# Designing a minibinder against cyclic pyranopterin monophosphate synthase

The target is bacterial cyclic pyranopterin monophosphate synthase.

Target sequence: MDKLTHFNAQGEAHMVDVAAKSVTHRTAIAAGEIDVSPDTLERIKSGQIKKGDVLSVARLAAIMATKRTSDLIPLCHPLPLTHVNVEFELTDNGVYCECRCECDGKTGVEMEALTGVQIALLTIFDMCKAMDKGMVIKRVRLLEKAGGKSGHFKAQ

Starting minibinder: REELLAKVSKLIDEVAKNEEEKELLRKRASRIVDFYFKDHPDTNISIDELIKALRYIFERELQ

Folding the sequences together gives this model.
């Protein structure tokens, strides 16, 4: 086979092989929680401690972590994330976190969303550990993913 | 970008007491700012919230 045959379609040969995954818009949402003491929760809620805004630092850390997921999880490949949204809710027992990631690509972004949640909660742990020895990170899980040809997943 | 860098410079001047502390904070800030803008996805962190986060980070670094 000569080179003109390989380039028969100005890249159309790549189209002939597309039994593989297509590029689609992919989304994933992960969630998790950290239980903290009542005193720790009050300090987070007030936002007036000299250590600054705990949740702002956690959001920044989570966003940075989503971009570094392939550095931490060996089977993950670098993905060009198009959107990262990190939200927090204060609960009776602590902080609830959701991370939404979006990408246009051939693989899903669920690991990026999960990593974002984990690092957000670890950051809260780190910032509060001097005053709270009993914090528990729990229920880190995938809530939803969408965008592959095989369908949509939404957790109960 | 220039707005963020100006605010970061002002923050460093507010928190640091001497040139050694300023240099330490400039190094920490440069890494975070460069990383945040590389592969720049849309995010729900504003410049003001980023500055709040950096203030906490800077104050902890100097303690």
């Amino acid at each position: 086979m000569d080179k003109l045959t390989h380039f028969n379609a100005q890249g159309e040969a790549h189209m002939v092989d597309v039994a593989a995954k297509s590029v689609t818009h992919r989304t994933a949402i992960a969630a998790g929680e950290i239980d903290v003491s009542p005193d720790t929760l009050e300090r987070i809620k007030s936002g007036q401690i000299k250590k600054g805004d705990v949740l702002s630092v956690a959001r920044l850390a989570a966003i940075m972590a989503t971009k570094r997921t392939s550095d931490l999880i060996p089977l993950c490949h670098p993905l060009p994330l198009t959107h990262v949204n990190v939200e927090f809710e204060l609960t009776d027992n602590g902080v609830y976190c959701e991370c939404r990631c979006e990408c246009d690509g051939k693989t899903g972004v669920e690991m990026e969303a999960l990593t974002g949640v984990q690092i957000a909660l670890l950051t809260i742990f780190d910032m509060c550990k001097a005053m709270d020895k009993g914090m528990v990170i729990k229920r880190v899980r995938l809530l939803e993913k969408a965008g592959g040809k095989s369908g949509h997943f939404k957790a109960q | 970008r220039e707005e963020l860098l100006a605010k970061v410079s002002k923050l460093i001047d507010e928190v640091a007491k001497n040139e050694e502390e300023k240099e330490l904070l400039r190094k920490r800030a440069s890494r975070i700012v460069d990383f945040y803008f590389k592969d720049h996805p849309d995010t729900n962190i504003s410049i003001d919230e980023l500055i709040k986060a950096l203030r906490y980070i800077f104050e902890r670094e100097l303690q």

All structures and outcomes here are computed predictions of the interface, and none has been tested by experiment.

## The binder's loop and its flanking helices

Design 1. What does I45F/R60M, in the binder's loop and helix 3, do to the starting design?

Result: Predicted affinity decreases. Like isoleucine, F45 lies against target R59, L60 and I63, while M60 gives up the salt bridge to target D126. Either the rigid ring or the lost charge could be responsible. The start remains the running best.

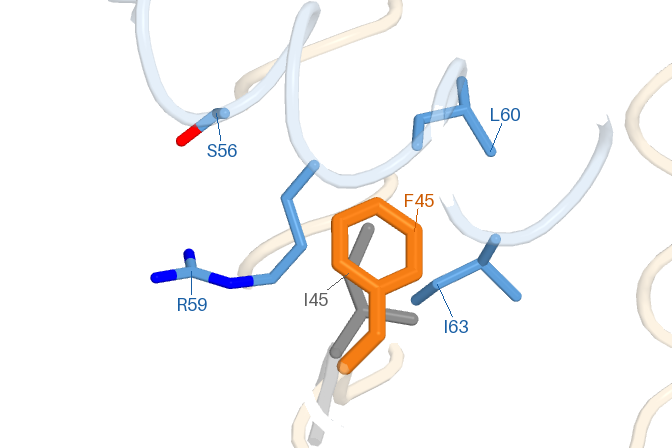
I45F near target S56, R59, L60 and I63, with the old side chain gray, the new one orange and target residues blue. Dashes in these pictures mark polar contacts in a single prediction; some don't hold up in repeat predictions, and the text doesn't count them.

Design 2. How does F35I/A53K, one replacement in each of helices 2 and 3, compare?

Result: It ranks far worse, and no reliable bound structure emerges. Binder F35 originally rests on target M64, K67 and R68, and binder A53 on target S56, V57 and L60. This design alone cannot separate the two replacements.

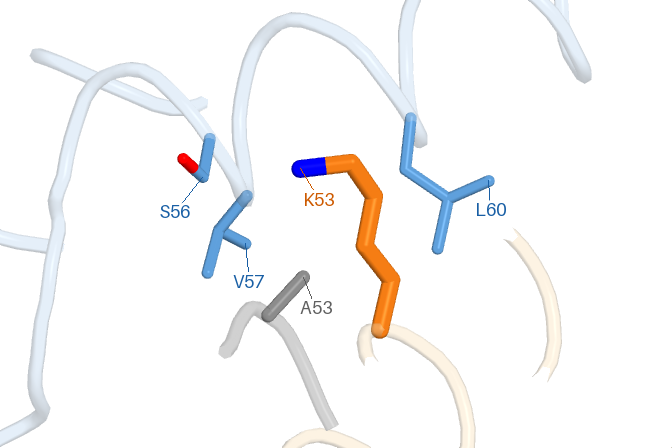
A53K with target S56, V57 and L60.

Design 3. Does the loop replacement P41L make a difference?

Result: Predicted affinity is essentially unchanged. Leucine covers the same patch as proline, target K67 and L81 through V84, so the proline ring seems dispensable. P41 stays for now.

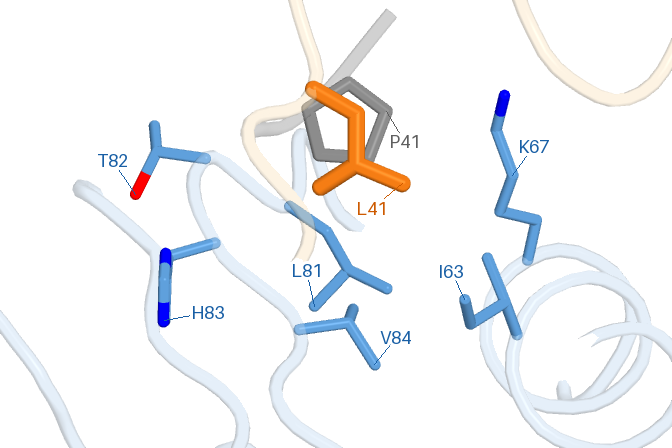
P41L with target I63, K67 and L81 through V84.

Design 4. What about R31Y/D42E, in helix 2 and the loop?

Result: The pair ranks level with the running best and is not kept. Y31 trades a like-charge encounter with target R68 for a hydrogen bond, with no evident benefit. E42 retains the backbone hydrogen bonds to target T82 and V84, which need no particular side chain.

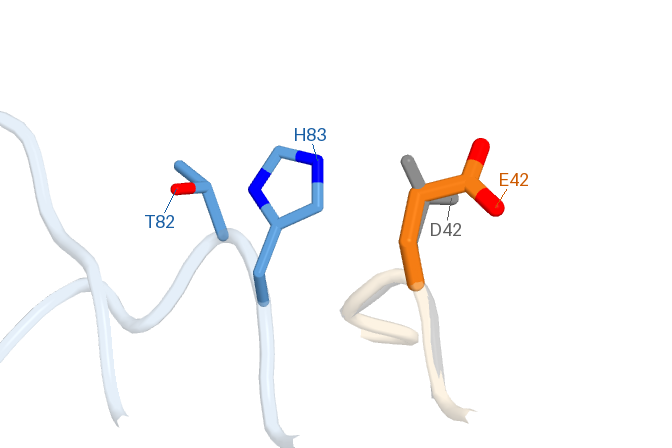
D42E beside target T82 and H83.

## Along helix 3

Design 5. What happens with R31Y/E49H?

Result: This is expected to reduce affinity sharply. Y31 again bonds to target R68, but H49 only grazes target S56 and R59, where glutamate made a hydrogen bond and a salt bridge, respectively. Since design 4 tolerates R31Y, E49H is the likelier cause.

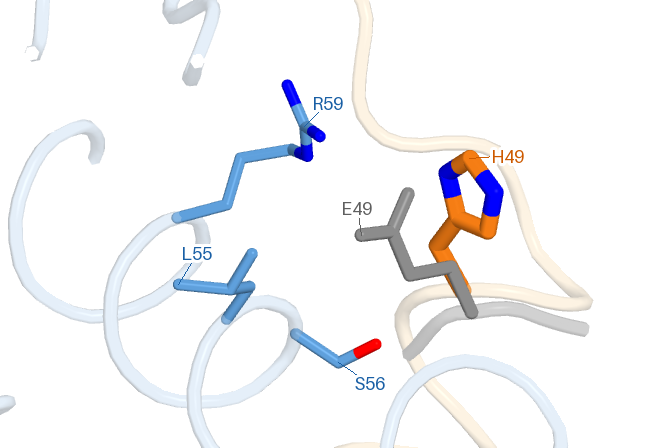
E49H with target L55, S56 and R59.

Design 6. Can the binder take L50P?

Result: It ranks far worse, with no dependable placement on the target. Leucine packs against target L60. Proline shortens that side chain and lacks the backbone NH a helix uses, so both packing and fold may suffer.

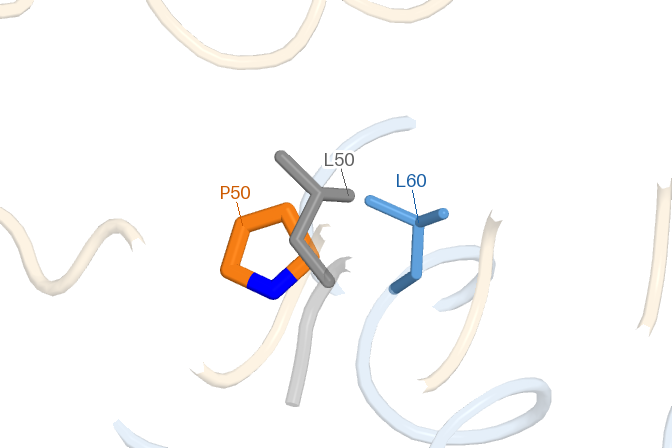
L50P opposite target L60.

Design 7. Does E59A change anything?

Result: The ranking holds about steady. Neither glutamate nor alanine makes a lasting target contact in these models, and the binder keeps E59.

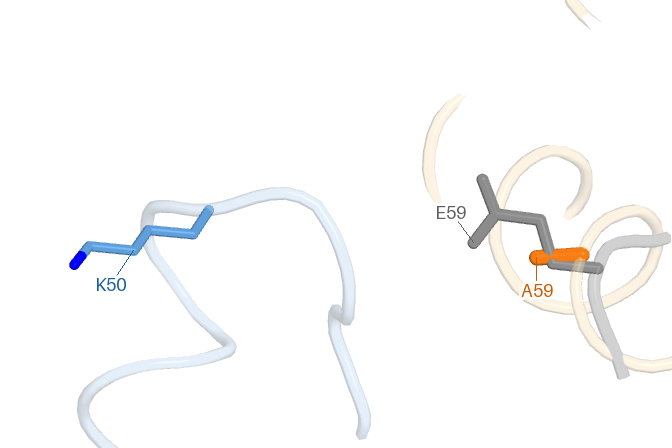
E59A near target K50.

Design 8. How does the charge reversal E49R fare?

Result: Predicted affinity falls steeply, and the model cannot settle on a bound arrangement. Arginine would put a positive charge beside target R59, the glutamate's former partner. Together with design 5, this suggests the site wants an acid.

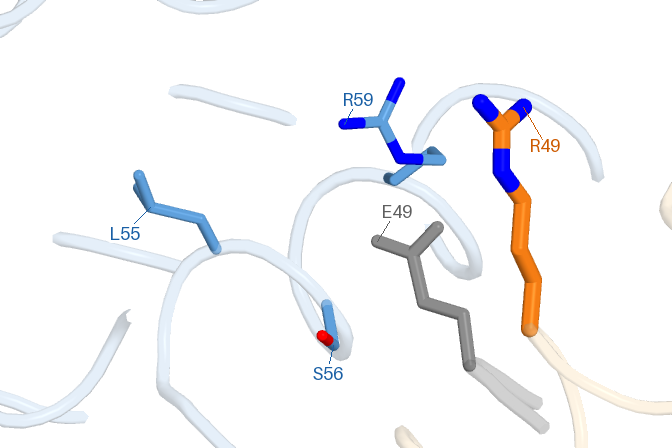
E49R with target L55, S56 and R59.

## Across the binding face

Design 9. What does F35I in helix 2 do by itself?

Result: It is expected to enhance affinity and becomes the running best. Isoleucine still packs on target M64 and R68, while the contact with target K67 changes from packing to a backbone hydrogen bond. Binder D39 also reaches target P80. The smaller side chain may let the binder sit more snugly, and A53K now looks responsible for design 2.

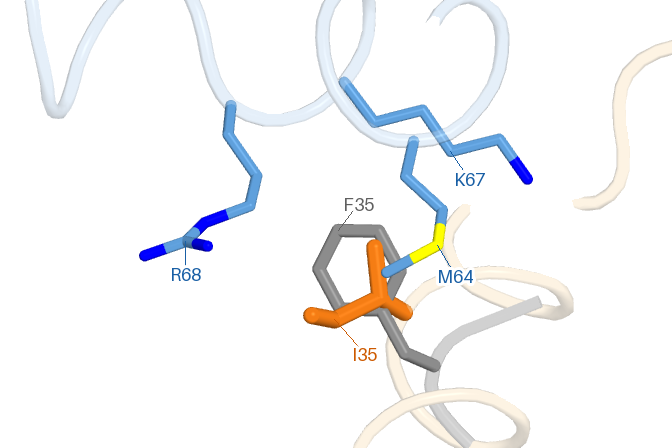
F35I against target M64, K67 and R68.

Design 10. With I35 in place, what follows from D42K in the loop?

Result: Predicted affinity hardly moves, so D42 stays. Lysine preserves the backbone pairing with target T82 and V84 and the packing on H83, though a backbone hydrogen bond to H83 goes. Charge seems to matter little here.

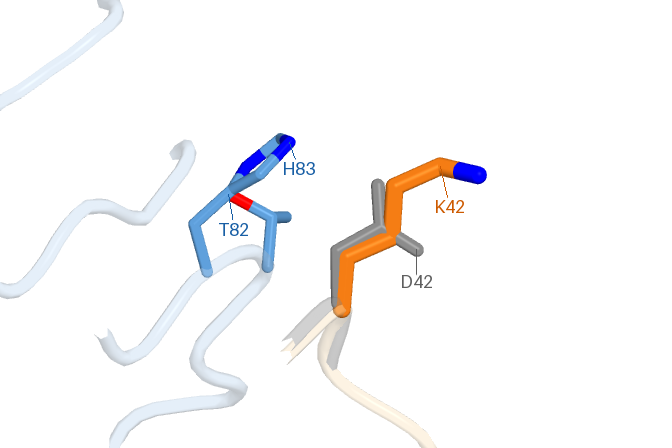
D42K beside target T82 and H83.

Design 11. How does the loop respond to I45M?

Result: Predicted affinity increases, and M45 joins I35 in the running best. Methionine touches the same target residues, R59, L60 and I63, and binder Y36 gains contact with target L60. A flexible, unbranched chain may fit this largely nonpolar patch better than isoleucine or the ring in design 1.

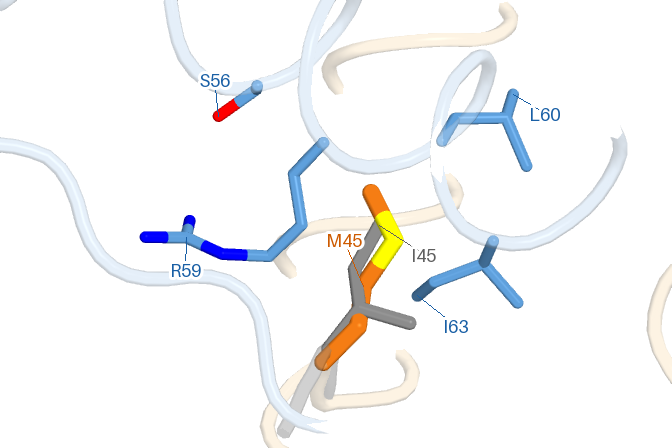
I45M with target S56, R59, L60 and I63.

Design 12. Where does L50D, in helix 3, rank?

Result: It ranks worse than the running best. Aspartate makes no stable target contact, whereas leucine met target L60. Binder Y36 picks up target M64, but binder I32 loses target L60, and binder R60 loses its salt bridge to target D126. As with proline, removing leucine's hydrophobic packing is a plausible cost.

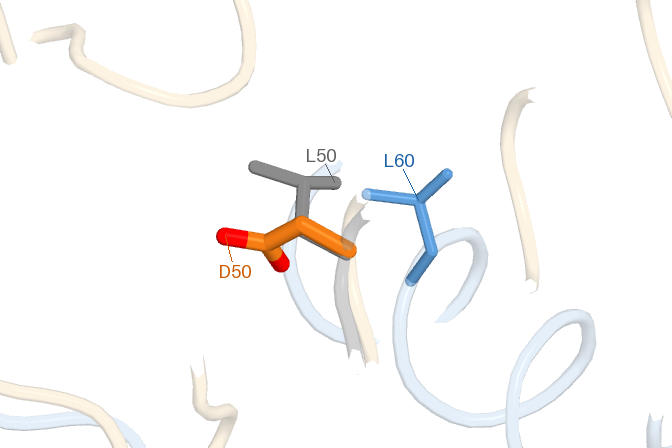
L50D opposite target L60.

Design 13. What is the effect of I35Q/N44A, in helix 2 and the loop?

Result: A large decrease in affinity is predicted. Q35 keeps isoleucine's contacts, although it sets a polar group against target M64. A44 loses asparagine's hydrogen bonds to the backbone of target V86 and to E87, and merely brushes the target strand. Those bonds are the more visible loss, but neither replacement is tested alone.

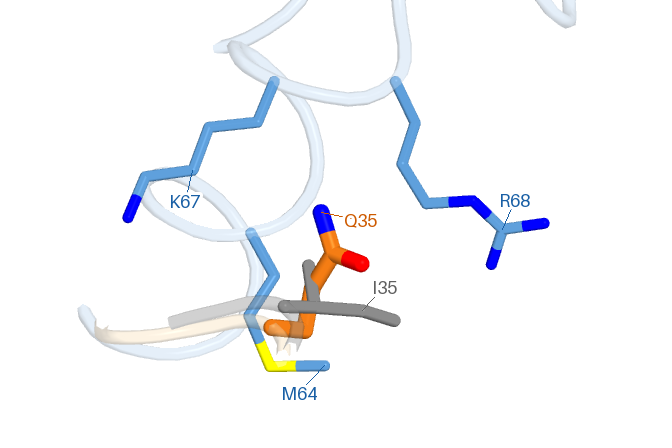
I35Q against target M64, K67 and R68.

Design 14. And D39M, in the loop?

Result: It ranks far worse. Aspartate sat on target P80, whereas methionine moves to target I63, K67 and V84. Binder Y36 loses target L60 and I63, and binder I35 loses target R68. The methionine appears to gain its contacts by displacing helix 2.

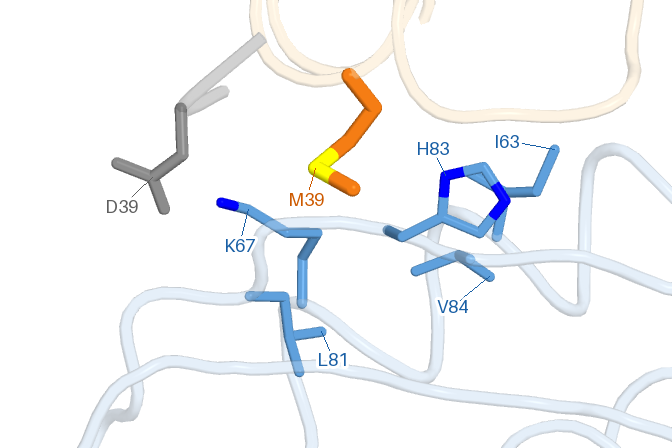
D39M with target I63, K67, L81, H83 and V84, the old binder laid onto the new pose.

## From helix 2 to helix 3

Design 15. What comes of F37E, in helix 2?

Result: The design ranks better and becomes the running best, carrying I35, E37 and M45. Both side chains only skim target K67, so the contacts do not explain the gain. Removing an exposed ring or adding negative charge near the lysine might help.

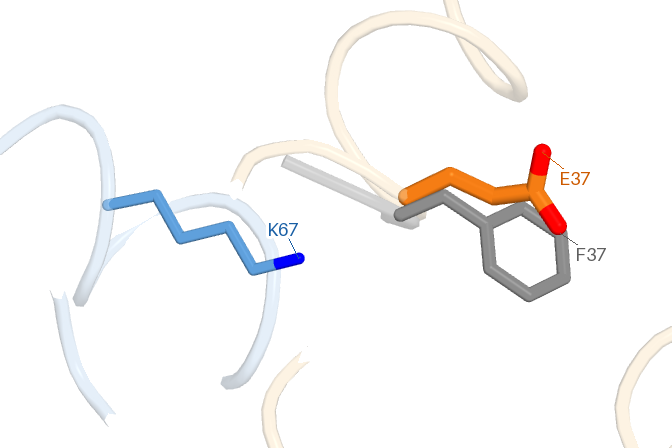
F37E near target K67.

Design 16. Does S30A, in the same helix, matter?

Result: No appreciable change in affinity is predicted. Neither residue engages the target consistently, and S30 is retained.

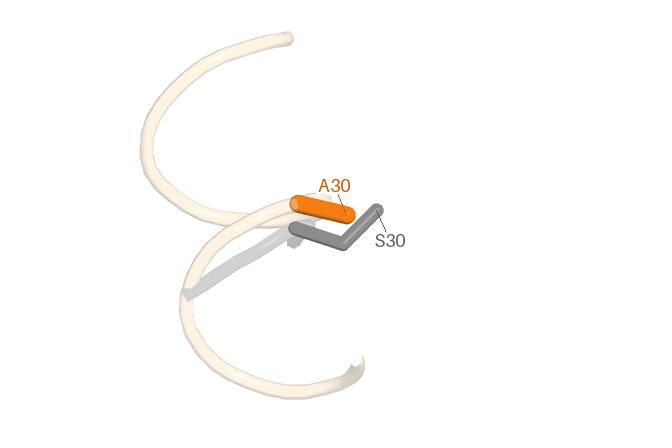
S30A, with no target residue close enough to draw.

Design 17. How do the loop replacements P41A/D42K perform together?

Result: The pair is expected to enhance affinity, and both enter the running best. A41 touches only target L81 and T82, giving up K67, H83 and V84, while K42 maintains the backbone pairing. Binder K38 now packs on target K67, and binder I35 loses its hydrogen bond there.

D42K alone made little difference in design 10, so a smaller residue at 41 may be letting the loop settle. However, P41A is never tested alone, and the gain could need both.

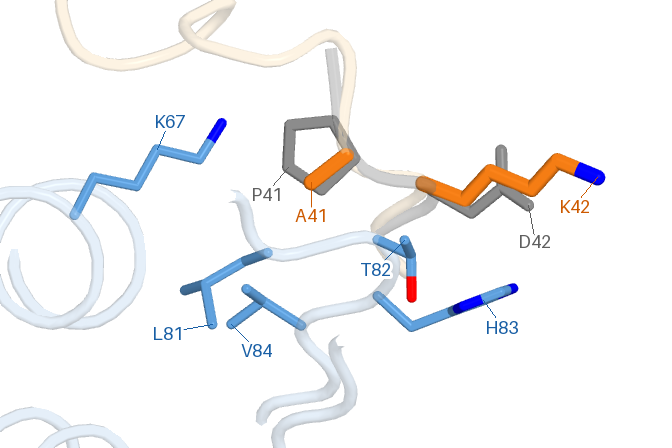
P41A/D42K with target K67 and L81 through V84.

Design 18. What does A53K in helix 3 do on its own?

Result: Predicted affinity drops sharply, and no trustworthy complex forms in the model. Alanine nestles against target S56, V57 and L60, apparently leaving no room for a long, charged side chain. This supports the reading of design 2, and A53 stays.

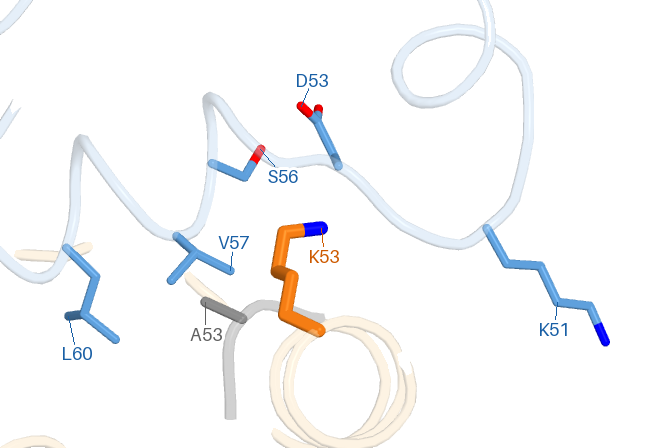
A53K with target K51, D53, S56, V57 and L60.

## The whole interface

The best overall is design 17, carrying F35I/F37E/P41A/D42K/I45M. It ranks far better than the start, and its interface is predicted with confidence.

Final sequence: REELLAKVSKLIDEVAKNEEEKELLRKRASRIVDIYEKDHAKTNMSIDELIKALRYIFERELQ

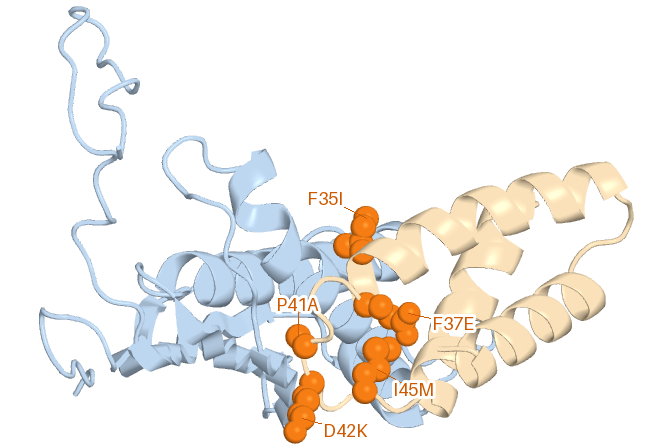
The final complex, with the target pale blue, the binder pale orange and side chains that differ from the start as orange spheres.

The predictions favor hydrophobic packing along the target helix that bears V57, L60, I63 and M64. Binder I32, Y36 and Y56 contribute, though they are never varied. Among the positions tested, the binder does best with isoleucine at 35, flexible methionine at 45, leucine at 50 and a small alanine at 53.

The favored polar anchors are an acid at binder 49, facing target S56 and R59, and probably asparagine at 44, bonding to target V86 and E87. Binder 42 pairs with the target strand through its backbone and accepts either charge. Alanine at 41 together with lysine at 42 is favored, as is glutamate at 37, for less certain reasons.

The predictions argue against lysine at binder 53, arginine or histidine at 49, proline or aspartate at 50, and methionine at 39, where new contacts appear to come at the expense of helix 2's packing.